The target is an HMA domain-containing protein from a Poribacteria bacterium.

Target sequence: MAMLKKAKIKIDGMTCQHCVKTVTDVMMGIDGVSQVKVNLKKGEARLKFERDLLDLELLETAIVTAGFEFVSLK

Starting nanobody, numbered sequentially along the chain: QVQLQESGGGLVQTGGSLRLSCKASGRIDGDYVTAWSRQAPGKQREFVASISQSDGKTYYSGSVKGRFTVSRDNAKETVYLQMNDLKPEDSAVYYCAAVVFSYRGGRLRITGYWGRGTQVTVSS

Folding the sequences together gives this model.
């Protein structure tokens, strides 16, 4: 079984449910990401991912390129 | 196969300027952006700036906004990072990447190709 990790990403610039769909689609499009839950009110995305597959720099770049601000990752 | 080569790094004093270049070889199918990231010793690699192939839209991290400018020359297949007002905290290895967005069966796939890096050192 793959080793799954969880992370919480603070994202600024999400203002509506269309933004939620965009962020979800972007994150799910990256190898290693298996689940994404977005909390629009908090400006947070929670993800499950395979540690050895996920390229965090690619994730950050993809979110920024979609027009959002990648604030922090926990 | 896509390959990226950075150049233009070097040693510069605080307040100085450098221009980095990123040349891509090979063919990229689909929409893509060229992105710059950097990694200082003991730190995680971080996003710096990007420019979209399709519409030329640019994005900057807060730490470089107003000081760095990303641009492209499509005739030379080259993306530039103009770095002005350099500070010691800008010292890092700078990497360029092609980040490709493709749709396969209506599903978005995102793939990254990274260069080998070029050193930028800003002295006090």
């Amino acid at each position: 079984m793959a080793m799954l990790k969880k992370a919480k990403i603070k994202i600024d610039g999400m203002t509506c449910q269309h933004c939620v769909k965009t962020v979800t689609d972007v994150m799910m499009g990256i190898d290693g990401v298996s689940q994404v839950k977005v909390n629009l009110k908090k400006g947070e995305a929670r993800l499950k991912f395979e540690r050895d597959l996920l390229d965090l720099e690619l994730l950050e770049t993809a979110i920024v390129t979609a027009g959002f601000e990648f604030v922090s990752l926990k | 196969q896509v390959q990226l080569q950075e150049s233009g790094g070097g040693l510069v004093q605080t307040g100085g300027s450098l221009r980095l270049s990123c040349k891509a070889s090979g063919r990229i199918d689909g929409d893509y952006v060229t992105a710059w990231s950097r990694q200082a010793p003991g730190k995680q690699r971080e996003f710096v700036a990007s420019i979209s192939q399709s519409d030329g839209k640019t994005y900057y991290s807060g730490s470089v906004k107003g000081r760095f400018t990303v641009s492209r020359d499509n005739a030379k297949e080259t993306v530039y990072l103009q770095m002005n007002d350099l500070k010691p905290e800008d010292s890092a290895v700078y990497y360029c990447a092609a980040v490709v967005f493709s749709y396969r069966g209506g599903r978005l796939r995102i793939t990254g190709y990274w260069g080998r890096g070029t050193q930028v050192t800003v002295s006090s």

Every structure and binding effect described here is a computed prediction, not a measurement.

## Variant 1: F101Y and S102R

Changing F101Y and S102R in the binder's CDR3 gives a predicted gain. Phe101 only grazed the target's Thr65, and Tyr101 grazes Ala62 as well. Position 102 makes no lasting contact as either serine or arginine, and the binder's Ile110 loses touch with Ala62. These small shifts do not explain the gain or show which change earns it. Both carry forward in the new incumbent, the best design so far.

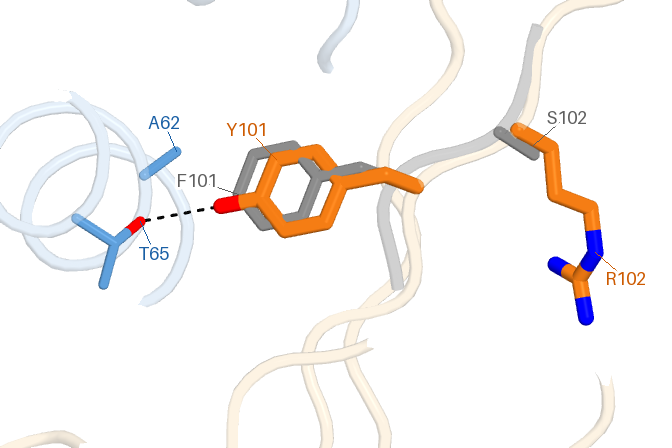
F101Y and S102R near target Ala62 and Thr65, with old side chains gray, new ones orange and target residues blue. Each close-up shows one of several predicted models, with close polar atoms joined by dashes; some don't hold up in repeat predictions, and the text doesn't count them.

## Variant 2: S52V

With S52V in CDR2, predicted binding is improved. Ser52 had no lasting contact, whereas valine just reaches the target's Thr65. Its methyl groups may add a little nonpolar cover to that threonine. Val52 joins the incumbent.

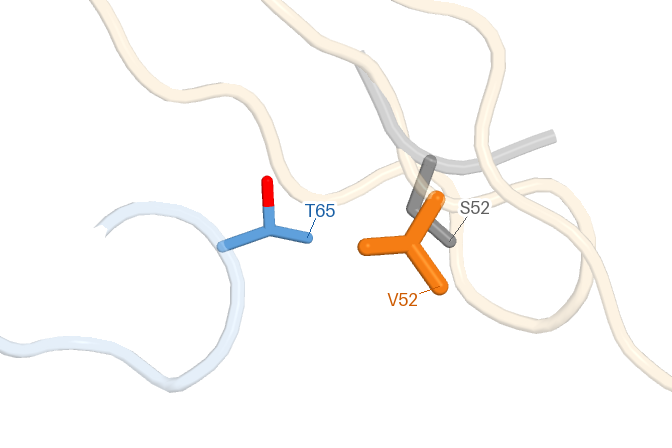
S52V beside target Thr65.

## Variant 3: K57R and I110L

The pair K57R and I110L is disfavored by the calculation. The binder's position 57, in CDR2, stays clear of the target either way. In CDR3, Ile110 rests against target Val26, Ile30 and Leu58 and forms a backbone-to-backbone hydrogen bond with Gly29. Leucine keeps that bond and the Ile30 contact but trades Val26 and Leu58 for Gly29. Its different branching may fit less well, though the change is not tested alone.

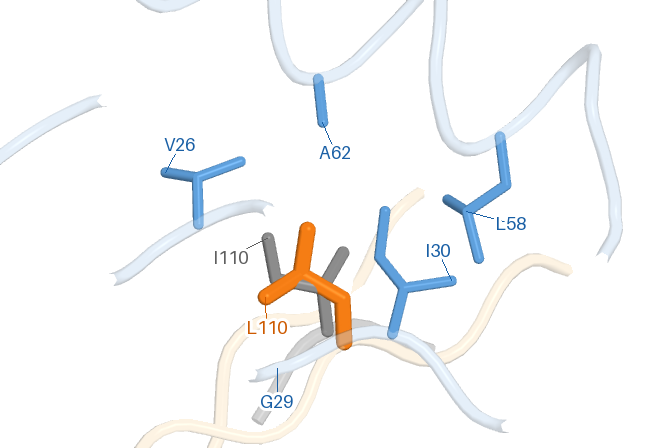
I110L among target Val26, Gly29, Ile30, Leu58 and Ala62.

## Variant 4: I110T

I110T alone brings a large predicted loss. The calculation no longer places the binder reliably, so there are no new contacts to read. Threonine is shorter than isoleucine and carries a hydroxyl, which probably suits the greasy target patch of Val26, Ile30 and Leu58 poorly. Ile110 stays.

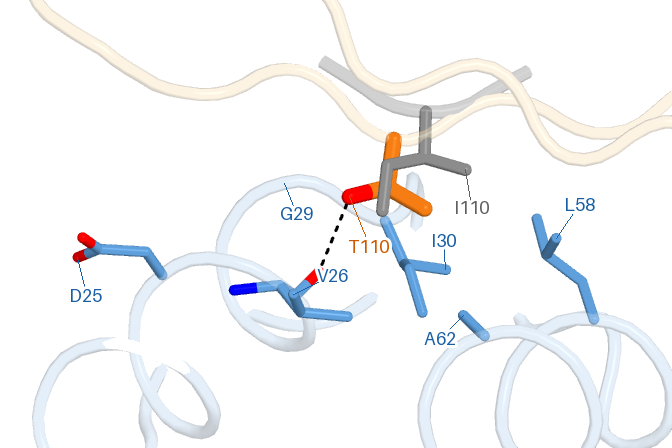
I110T with target Asp25, Val26, Gly29, Ile30, Leu58 and Ala62.

## Variant 5: V52H and Y59Q

Combining V52H and Y59Q in CDR2 makes a poorer predicted binder. Tyr59 lies across target Val64, Thr65 and Gly67 and hydrogen-bonds to the Thr65 backbone. Glutamine offers only a bond to the Val64 backbone, and His52 gives up valine's light touch on Thr65.

The effects spread: the binder's Phe47 leaves Glu60 and Thr61, and its Ser50 loses a hydrogen bond to Thr65. New contacts from binder Val99 and Tyr101 apparently do not compensate.

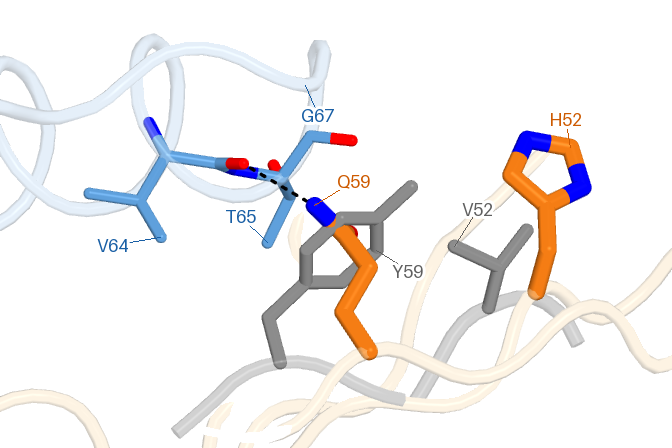
Y59Q and V52H near target Val64, Thr65 and Gly67.

## Variant 6: V33M and Y59Q

When V33M in CDR1 accompanies Y59Q, predicted binding is sharply reduced. Methionine meets the target's Thr65 just as valine did, while Gln59 touches only Thr65. The same Phe47 and Ser50 contacts disappear from the binder. The longer methionine may crowd this spot, although its contacts do not show that.

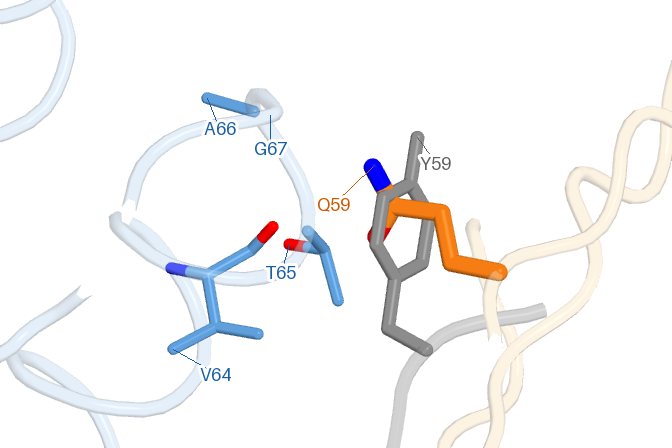
Y59Q beside target Val64, Thr65, Ala66 and Gly67.

## Variant 7: S50T and Y101F

S50T with Y101F underperforms in silico by a wide margin. In CDR2, Ser50's hydrogen bond to target Thr65 gives way to threonine's glancing contacts with Thr61 and Thr65. Phe101 sits more firmly against Ala62 and Thr65 than tyrosine did, but the binder's Phe47 loses Thr61. The missing bond is a plausible cause, though the two changes cannot be separated.

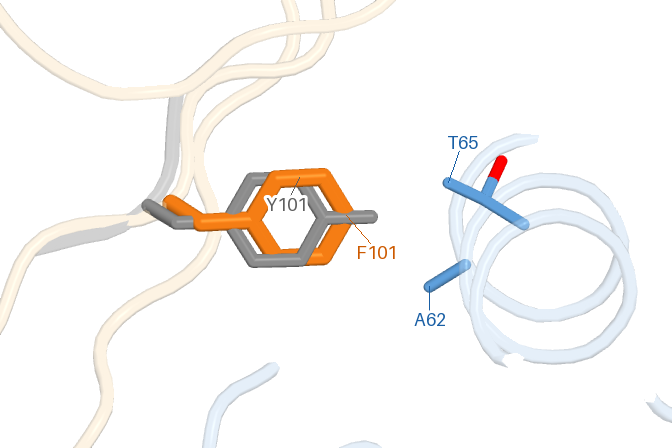
Y101F beside target Ala62 and Thr65.

## Variant 8: Y59L and Y101V

Replacing two tyrosines, through Y59L and Y101V, yields a predicted loss. Leu59 merely brushes the target's Val64, and Val101 has no lasting contact. The binder's Phe47 and Ser50 again give up contacts, while Val99 and Leu108 gain some. Leucine is hydrophobic but seems unable to match the reach of a flat ring.

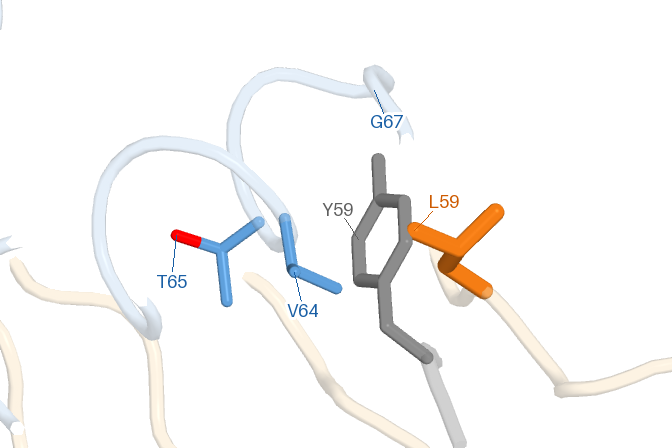
Y59L near target Val64, Thr65 and Gly67.

## Variant 9: Y59Q

On its own, Y59Q is disfavored by the calculation. As in variant 5, a hydrogen bond to the target's Val64 backbone replaces tyrosine's broad contact, and the binder's Phe47 and Ser50 lose the same partners. This change is therefore enough to produce that rearrangement. Since variant 6 fares much worse, Met33 probably adds a cost of its own.

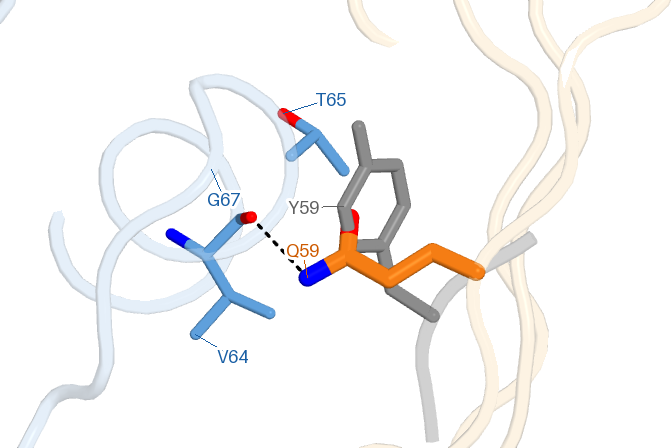
Y59Q with target Val64, Thr65 and Gly67.

## Variant 10: I110V

Shortening the side chain with I110V reduces predicted binding. Valine keeps target Val26, Ile30 and the Gly29 backbone bond, but no longer reaches Leu58. Across the interface, the binder's Ser50 and Tyr59 lose their hydrogen bonds to Thr65, although Val99 and Tyr101 gain contacts. Valine does less harm than the similarly shaped threonine, suggesting that nonpolar character matters greatly here, with length refining the fit.

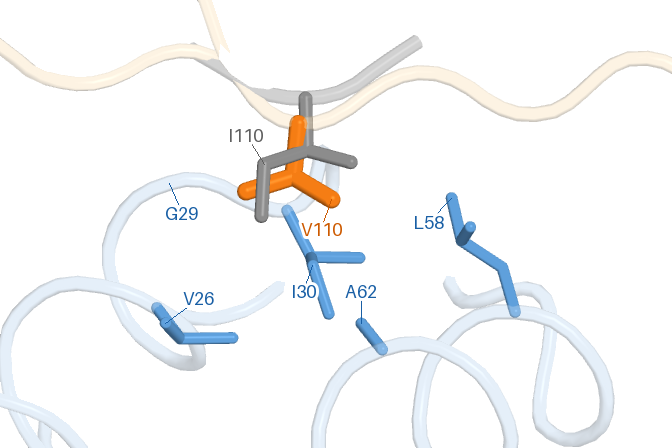
I110V among target Val26, Gly29, Ile30, Leu58 and Ala62.

## Variant 11: L108G and G112N

The CDR3 changes L108G and G112N make a far poorer predicted binder. No dependable binding arrangement emerges. Glycine removes the side chain that leaned on target Val26, while asparagine adds polar bulk where Gly112 skimmed target Leu58. Either could be responsible.

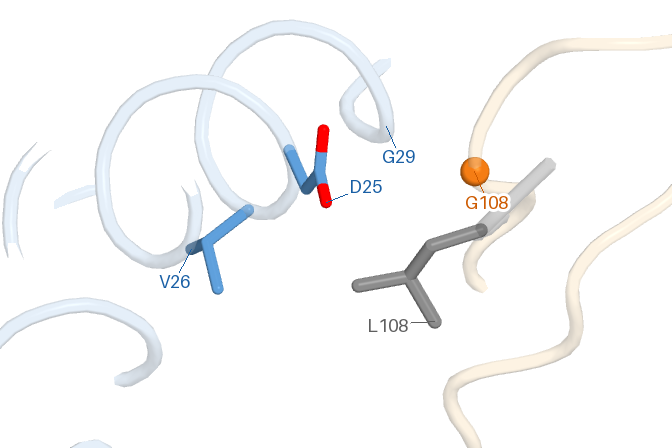
L108G laid onto the earlier design's pose, near target Asp25, Val26 and Gly29.

## Variant 12: Y59H and I110N

A large predicted loss follows Y59H and I110N. The binder's placement is again too uncertain to interpret. Both ends of the interface are altered, the tyrosine over target Val64 and Thr65 and the isoleucine against Val26 and Ile30. A polar amide at 110 would echo the threonine result, but histidine's share is unknown.

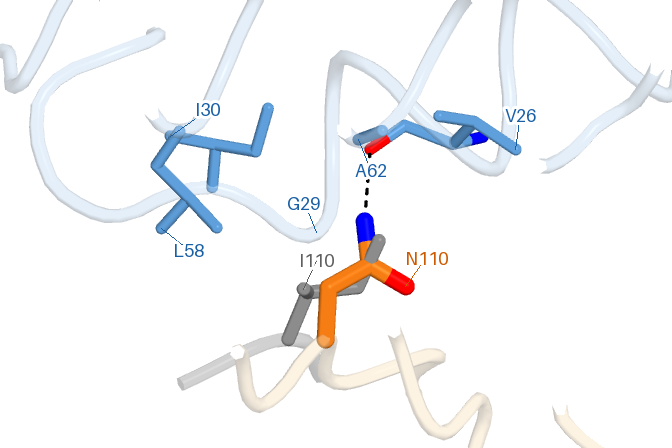
I110N with target Val26, Gly29, Ile30, Leu58 and Ala62.

## Variant 13: G112S

G112S underperforms the incumbent in silico. Serine makes fuller contact with the target's Leu58 than glycine did, so more contact is not automatically better. A hydroxyl beside leucine may be unwelcome, or the loop may need glycine's backbone freedom. Gly112 is retained.

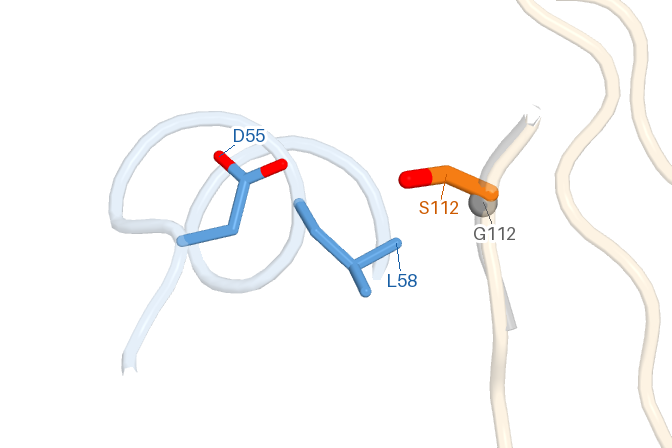
G112S near target Asp55 and Leu58.

## Variant 14: V33A and Q53E

Together, V33A and Q53E outperform the incumbent in silico. Ala33 touches the target's Thr65 more lightly than valine did, and position 53 in CDR2 has no lasting contact before or after. The binder's Tyr59 even loses its hydrogen bond to the Thr65 backbone. The contacts do not account for the gain. Relief of crowding at 33 would fit the methionine result, but the added charge at 53 could also contribute. Both changes carry forward.

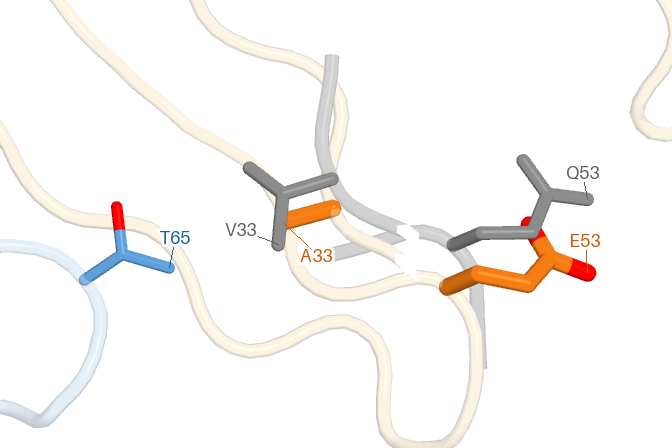
V33A and Q53E, shown with target Thr65.

## Variant 15: L108R and R109F

L108R with R109F is strongly disfavored by the calculation. Leu108 lay against target Asp25 and Val26, and Arg109 formed a salt bridge with Asp31. Both replacements only skim Gly29, and the binder's Tyr59 loses Val64. The loop still has an arginine and a hydrophobic residue, but in the opposite order they apparently miss their partners.

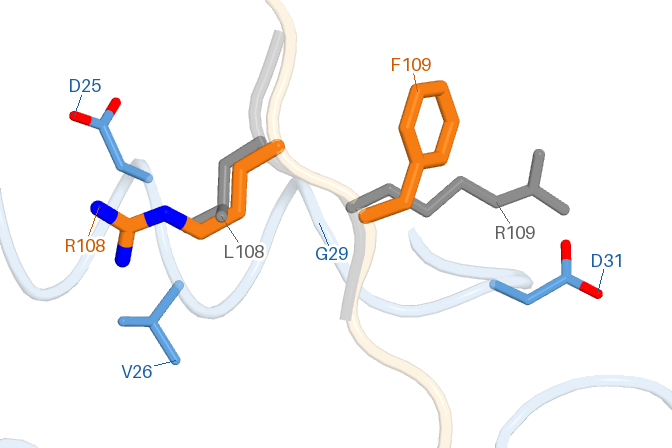
L108R and R109F near target Asp25, Val26, Gly29 and Asp31.

## Variant 16: V52S and I110L

With V52S and I110L, predicted binding is greatly reduced. Ser52 grazes the target's Thr65 as valine did, and this time Leu110 keeps Val26, Ile30 and the Gly29 backbone bond. Local contacts thus explain little, though the binder's Phe47 loses Thr61 and its Tyr59 loses Val64. The result agrees with the earlier preference for Val52 and the suspicion about Leu110.

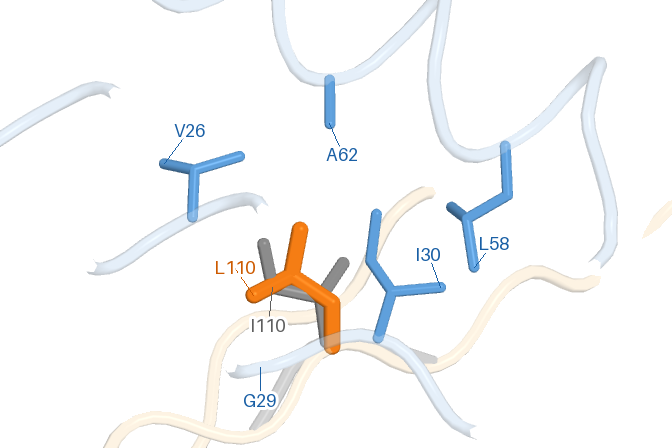
I110L with target Val26, Gly29, Ile30, Leu58 and Ala62.

## What this target wants

The best design is variant 14, which carries V33A, S52V, Q53E, F101Y and S102R. It is a far better predicted binder than the start, and its interface is modelled with confidence.

Final sequence: QVQLQESGGGLVQTGGSLRLSCKASGRIDGDYATAWSRQAPGKQREFVASIVESDGKTYYSGSVKGRFTVSRDNAKETVYLQMNDLKPEDSAVYYCAAVVYRYRGGRLRITGYWGRGTQVTVSS

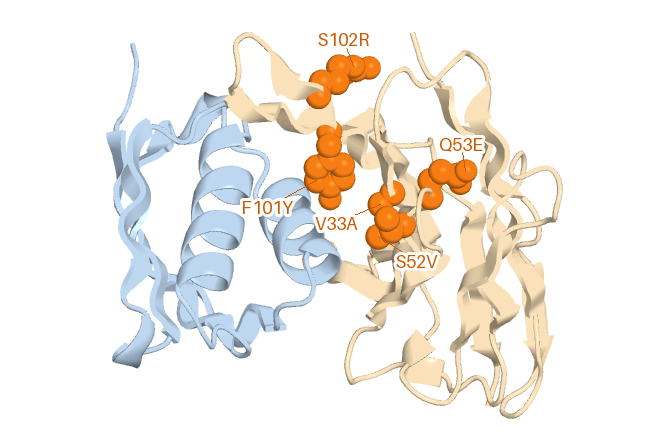
The final complex, with the target pale blue, the binder pale orange and side chains that differ from the start as orange spheres.

The predictions favor a nonpolar CDR3 anchor, with Ile110 against target Val26 and Ile30 and its backbone bonded to Gly29. Beside it, they favor hydrophobic Leu108 at Asp25 and Val26, positive Arg109 opposite Asp31, and glycine at 112.

Around the target's Val64 and Thr65, they favor aromatic Tyr59, the small hydroxyl of Ser50 and compact, nonpolar Val52. A small residue at 33 and tyrosine at 101 belong to the best design, though neither is tested alone. The binder's Arg45, Phe47, Val99 and Trp114 complete the interface from target Asp55 to Val64, but are never varied.

The calculations argue against polar or shorter side chains at 110, replacing the tyrosine at 59 and adding a side chain at 112. Less directly, they discourage bulk at 33 and disturbing the Leu108 and Arg109 pair. The predicted gains all come from the margins of the interface, with its main anchors left in place.